# Designing a nanobody against a Caulobacter DUF1871 family protein

Target, a DUF1871 family protein from Caulobacter: MNVDRKAALRRIDEIRRVLLADWDPLSVGSNPKLSDEYDFCLGKVLKAIDTGEAGRVVDLLVEMEDYLGVGPTNRESLAPVARRLLELPRT

Starting nanobody, with residues numbered sequentially along the chain: DVQLVESGGGLVQPGGSLRLSCAYSGSLYSVRLVDWYRQAPGKERELVAGIMFILGLPADSTNYADSVKGRFTISRDSAKNTVYLQMNSLKPEDTAVYYCNAFAAKGGKEYDYWGQGTQVTVSS

All structures and binding outcomes here come from computational prediction, and none has been measured in an assay.

## Candidate 1: L55R+D112K

The binder's L55, in CDR2, rests against target D39, while D112, in CDR3, forms a salt bridge with target K6. Making both positive is predicted to weaken binding, so the starting design stays the running best. The model cannot place this candidate with confidence. A lysine facing K6 would turn attraction into repulsion, though the arginine may share the blame.

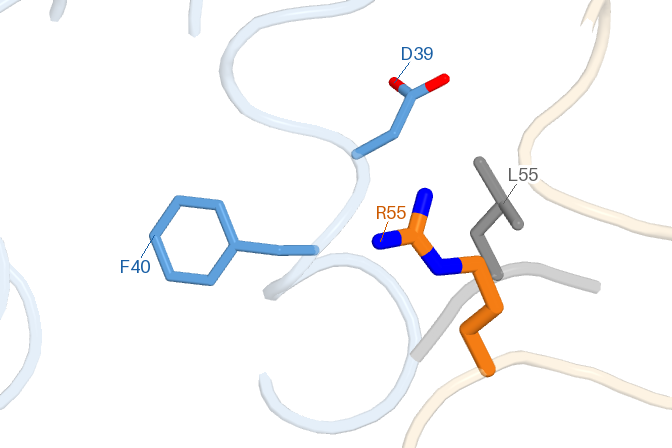
L55R near target D39 and F40, with the old side chain in gray, the new one in orange and target residues in blue. Each close-up shows one of several predicted models, with close polar atoms joined by dashes; the description keeps to bonds found in a majority of the models.

## Candidate 2: E110L+D112L

In CDR3, E110 and D112 pair with target R10 and K6, respectively. With leucine at both positions, predicted affinity falls and the pair is dropped. Again no reliable binding geometry emerges. Leucine cannot complement a positive charge, which suggests that at least one of these salt bridges matters.

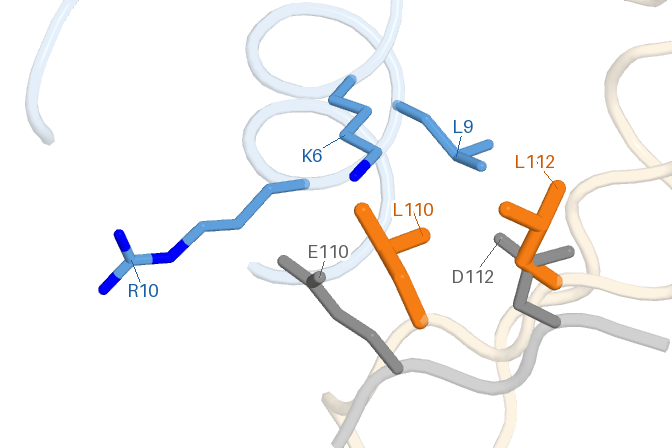
E110L+D112L beside target K6, L9 and R10.

## Candidate 3: Y29R+A105V

Y29, in CDR1, only grazes target D36, and A105, in CDR3, lies against target R10. This candidate is predicted to bind more tightly and becomes the running best. R29 finds no consistent partner, but V105 reaches across target L9, R10 and D13. Fuller coverage of that helix is a plausible source of the gain, although the mutations are not tested separately. Elsewhere, hydrogen bonds to target N2 and S35 disappear, as does L55's contact with D39.

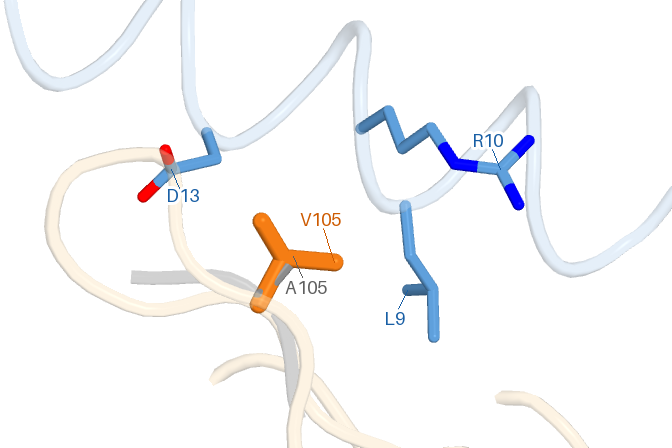
A105V with target L9, R10 and D13.

## Candidate 4: L55P+K106R

L55 now leans on target F40 and makes a backbone hydrogen bond with G43, while K106 in CDR3 just brushes target D13. The calculation favors the pair, and both are carried forward. P55 preserves the leucine's contacts, and R106 hydrogen-bonds to target S35. The binder's R32 also regains a salt bridge with D39, at the price of sitting near the positive R16. Proline may steady CDR2, or the gain may come from arginine's longer reach.

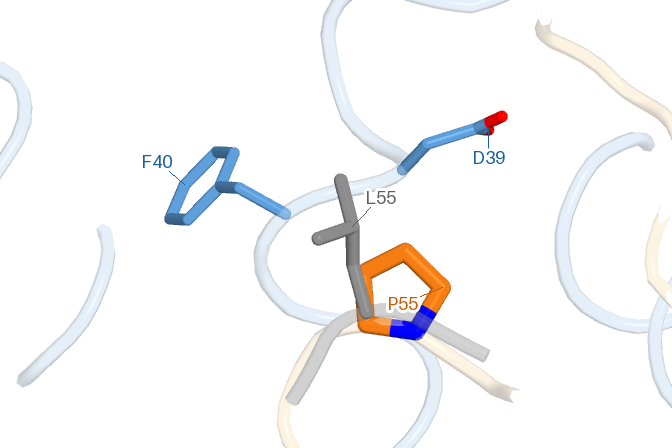
L55P near target D39 and F40.

## Candidate 5: I54V+G56L+R106Q

In CDR2, I54 nestles against target I12 and L42, and G56 skims F40, G43 and K44. R106 holds its hydrogen bond to S35. Together the three mutations are predicted to weaken binding, and none is kept. V54 touches I12 but no longer reaches L42, and Q106 gives up the hydrogen bond. L56 does settle on F40, apparently too little to repay those losses.

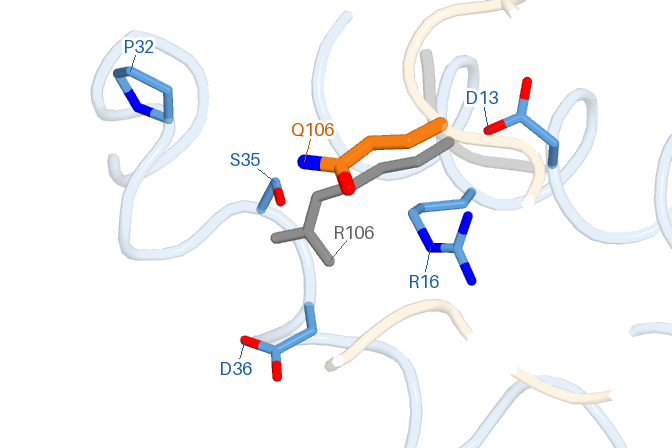
R106Q among target D13, R16, S35 and D36.

## Candidate 6: G56A+G107T

G56 lies lightly over target F40, G43 and K44, and G107 in CDR3 bonds to target D13 through its backbone. Predicted affinity drops when both gain side chains, leaving the running best in place. The contacts do not explain this, since A56 meets K44 and T107 keeps the bond to D13. One of the loops may prefer a backbone shape that these residues adopt less easily.

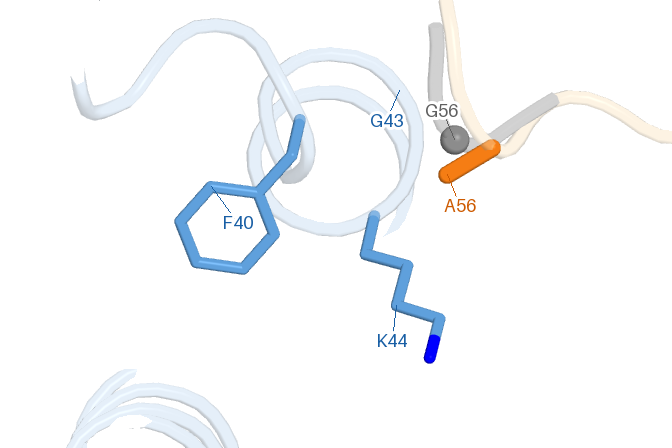
G56A beside target F40, G43 and K44.

## Candidate 7: L33A+M52L

L33 in CDR1 contacts target R5 and L9, and M52 in CDR2 covers R5, A8 and L9. The changes are predicted to strengthen binding and enter the running best. Each new residue now contacts only L9, but hydrogen bonds appear from binder S30 to D39, from Y37 to the backbone of M1, and from the I51 backbone to R5. R32 withdraws from L9, D39 and the like-charged R16. The altered side chains may let the binder seat itself more comfortably.

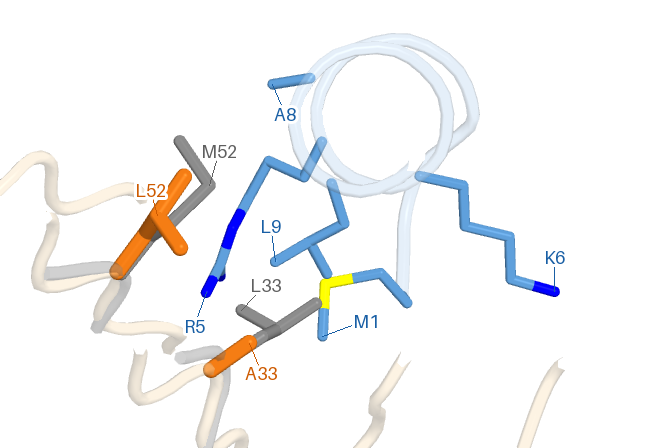
L33A+M52L around target R5, A8 and L9.

## Candidate 8: S30T+V105I

S30 in CDR1 hydrogen-bonds to target D39, and V105 spans target L9, R10 and D13. Adding a methyl group to each is disfavored by the calculation, so neither is retained. I105 reaches the same residues as valine, while T30 makes only faint contact with D36 and D39. R32 returns to D39 and the neighborhood of R16, and A33 leaves L9. The extra bulk seems to shift CDR1 without buying useful contact.

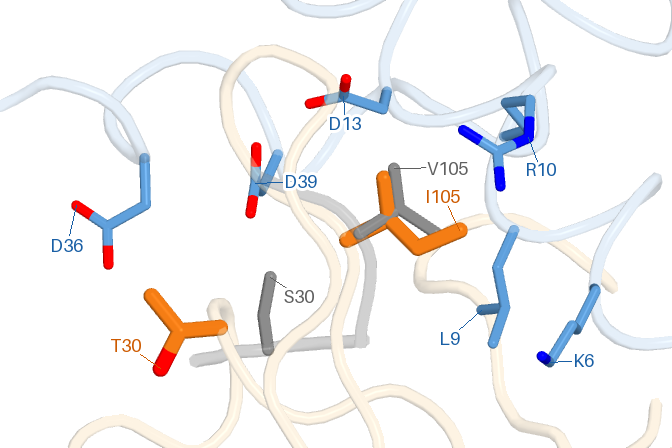
S30T+V105I with target L9, R10, D13, D36 and D39.

## Candidate 9: I51L+F103L

The backbone of I51, in CDR2, hydrogen-bonds to target R5, and the CDR3 ring of F103 lies across target M1, K6 and L9. The double leucine candidate is predicted to bind more weakly and is set aside. L51 loses the hydrogen bond, and L103 contacts R5 and K6 but not M1 or L9. S30 also releases D39. Leucine may cover this nonpolar patch less well than phenylalanine, though position 51 could contribute too.

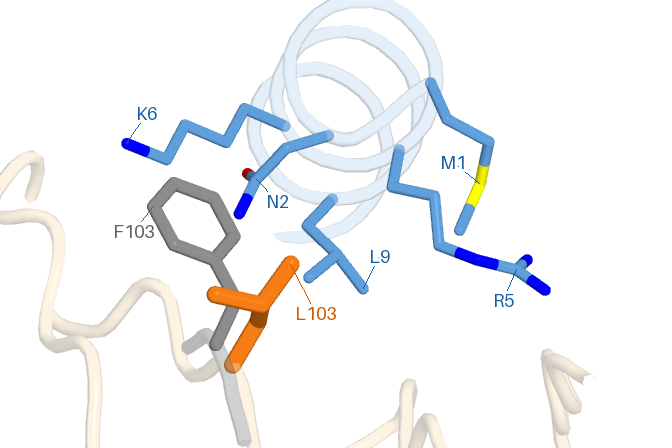
F103L near target M1, R5, K6 and L9.

## Candidate 10: R29S+V31A+R32N

In CDR1, R29 by now forms a salt bridge with target D36. V31 is only marginally in touch with target L9, I12, R16 and L42, and R32 has no stable partner. Predicted affinity rises with the three substitutions, which join the running best. S29 hydrogen-bonds to R16, A31 and N32 stay at the fringe of the interface, and binder R106 gains a salt bridge with D39. A less bulky, less positive loop may sit more easily beside R16.

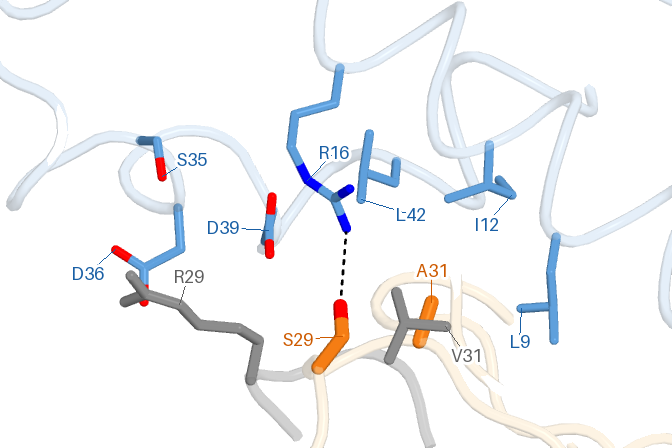
R29S+V31A with target L9, I12, R16, D36 and D39.

## Candidate 11: S30R+A31W

S30 is hydrogen-bonded to target D39, and A31 lightly touches target L9 and I12. Enlarging both is predicted to weaken binding sharply, and the running best stands. R30 pairs with D36 instead of D39, W31 finds no lasting contact, and S29 loses R16. The loop probably lacks room for so much bulk in its previous position.

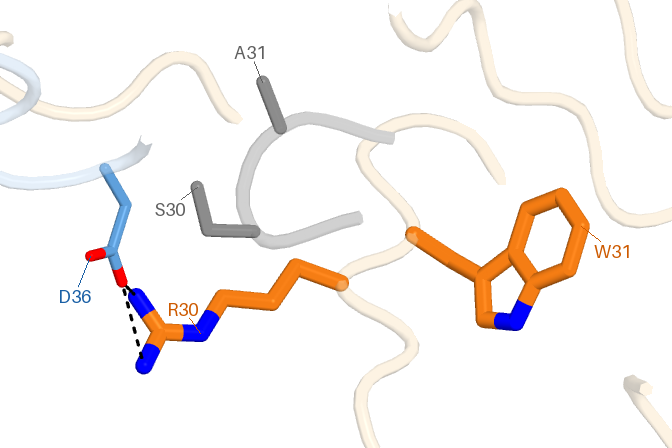
S30R+A31W near target D36, with the old binder superimposed on the new pose.

## Candidate 12: N32G+G56N

N32 makes glancing contact with target L9, as G56 does with target F40, G43 and K44. The calculation disfavors this exchange, and it is not kept. G32 still grazes L9, while N56 hydrogen-bonds to the F40 backbone and rests on K44, so the contacts give no reason for the decline. Leucine, alanine and asparagine at 56 have each appeared in a losing candidate, hinting that the loop prefers glycine's backbone freedom.

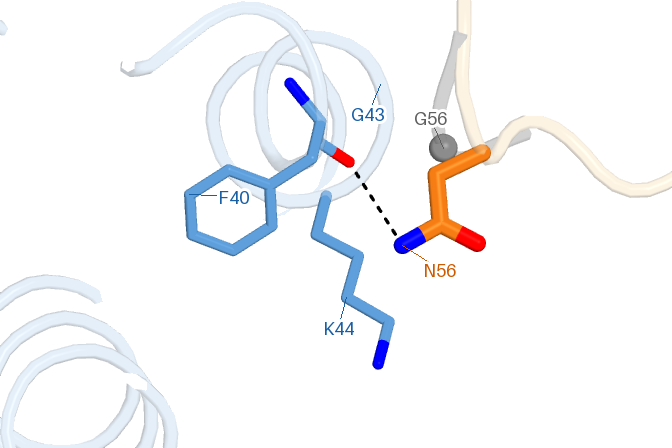
G56N beside target F40, G43 and K44.

## Candidate 13: A33Y+G107N

A33 is now only loosely in contact with target R5 and L9, and the G107 backbone bonds to target D13. Predicted affinity is essentially unchanged, so the running best is not replaced. Y33 spreads over R5, K6 and L9, and N107 preserves the backbone bond. Both positions appear able to take larger residues, but the added contact brings no net benefit.

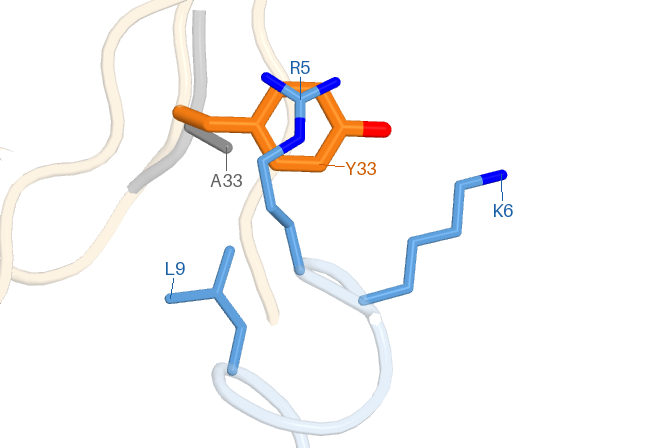
A33Y with target R5, K6 and L9.

## Candidate 14: G107H+D112E

G107 contributes its backbone bond to target D13, and D112 its salt bridge to target K6. The resulting design is predicted to bind more tightly and takes over as the running best. Both interactions survive, while H107 adds a hydrogen bond to S35 and E112 one to the M1 backbone. Binder D35 and N101 also bond to the backbone at the target's N-terminus, and R106 leaves D39 and R16. Extra reach with the existing anchors intact is a likely explanation.

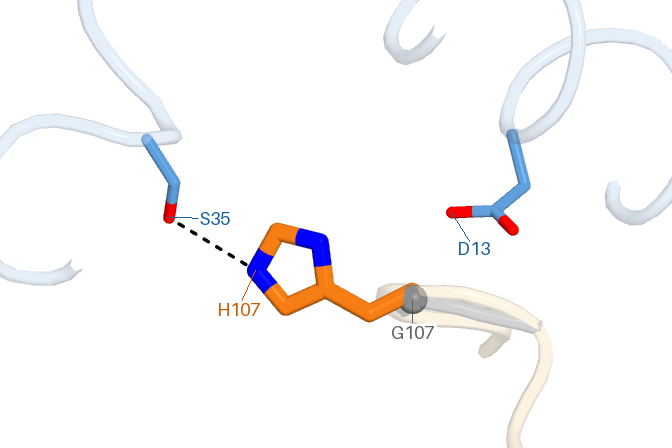
G107H with target D13 and S35.

## Candidate 15: L52M+P55G+F103Y

L52 sits against target R5 and L9, P55 shares a backbone bond with target G43, and F103 covers target M1, K6 and L9. Predicted affinity falls steeply, and all three mutations are discarded. The new residues keep those contacts, and M52 adds A8, but binder D35 and N101 lose their hydrogen bonds to the N-terminal backbone. Glycine may loosen CDR2, or the tyrosine hydroxyl may disturb the region around M1; the two cannot be told apart here.

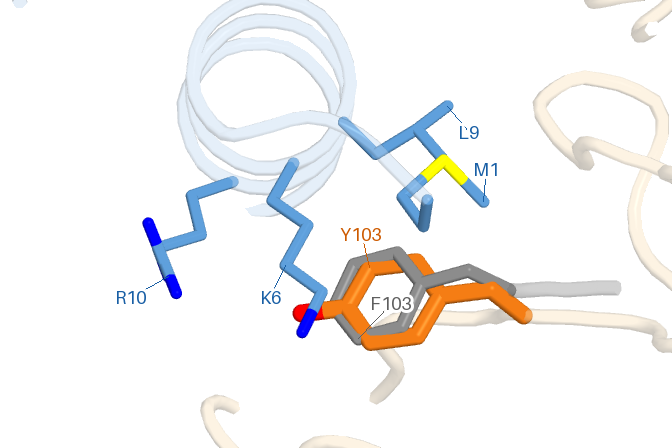
F103Y near target M1, K6, L9 and R10.

## Candidate 16: S30T+P58L+F103V

S30 bonds to target D39, P58 in CDR2 has no regular target contact, and F103 lies over target M1, K6 and L9. This combination is predicted to weaken binding and is not adopted. T30 keeps the bond this time, and L58 remains uninvolved. V103 no longer reaches M1, and binder D35 and Y37 lose their bonds to the N-terminal backbone. As with leucine and tyrosine, replacing F103 may unsettle that end of the target.

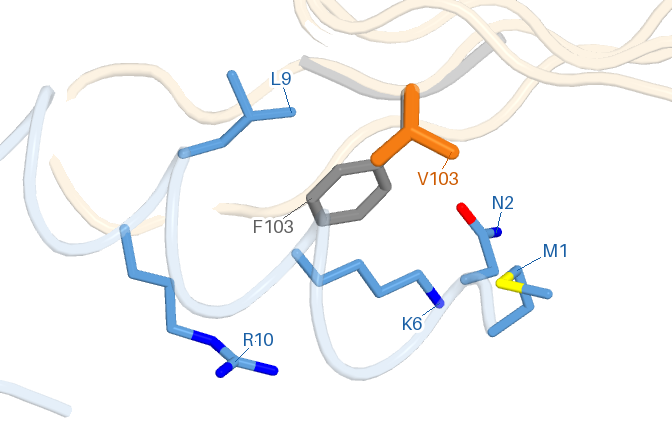
F103V near target M1, N2, K6 and L9.

## Candidate 17: A33D+P55Q

A33 rests against target M1 and R5, and P55 maintains the backbone bond with target G43. The calculation strongly disfavors the pair, so the running best is unchanged. D33 gains a salt bridge with R5, and Q55 keeps the G43 bond and touches F40. However, binder D35 loses M1 and N2, and I54 leaves L42. A second acid so close to D35 may disrupt its contacts, and losing proline may again relax CDR2.

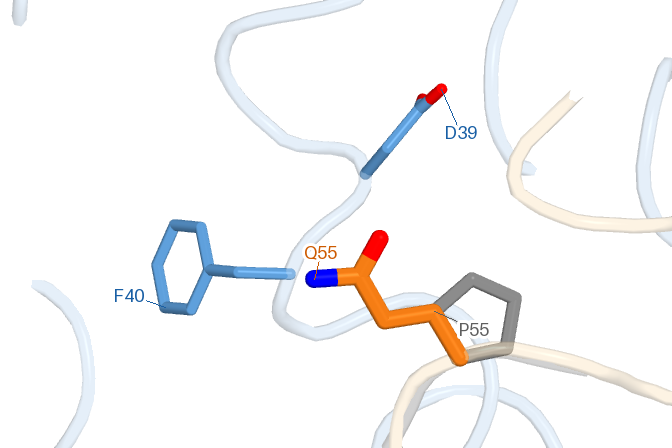
P55Q near target D39 and F40.

## The overall best design

Candidate 14 is the overall best, with a confidently modelled interface and far stronger predicted binding than the start. It carries Y29S+V31A+R32N+L33A+M52L+L55P+A105V+K106R+G107H+D112E.

Final sequence: DVQLVESGGGLVQPGGSLRLSCAYSGSLSSANAVDWYRQAPGKERELVAGILFIPGLPADSTNYADSVKGRFTISRDSAKNTVYLQMNSLKPEDTAVYYCNAFAVRHGKEYEYWGQGTQVTVSS

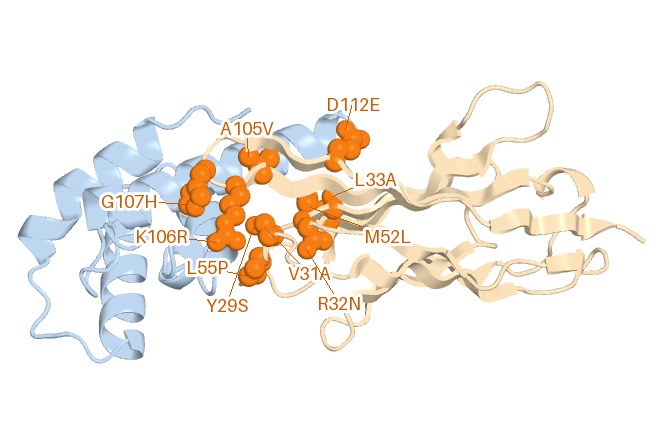
The whole final complex, with the target in pale blue, the binder in pale orange and side chains that differ from the start as orange spheres.

## What this target wants from a binder

The predictions favor acidic residues opposite the positive charges of the target's first helix: binder D35 for R5, E112 for K6 and E110 for R10. Beside these, the binder's L52, F103 and V105 cover target L9, and I54 reaches I12 and L42. Phenylalanine at 103 is worth preserving, since candidates with either smaller or hydroxylated replacements fare worse.

Around this core, the favored binder makes hydrogen bonds from small polar residues in CDR1, S29 to target R16 and S30 to D39. The backbone at 107 and 108 holds target D13, with H107 also reaching S35, while D35, Y37, N101 and E112 secure the target's N-terminal backbone. In CDR2, proline at 55 followed by glycine appears to suit the approach to target G43.

The calculations argue against removing the CDR3 acids, crowding positions 30 and 31, adding an acid at 33, or giving position 56 a side chain. Because every mutation arrives with others, these preferences are inferences. A new salt bridge or hydrogen bond is not enough on its own, and several candidates that gain one are still predicted to bind more weakly.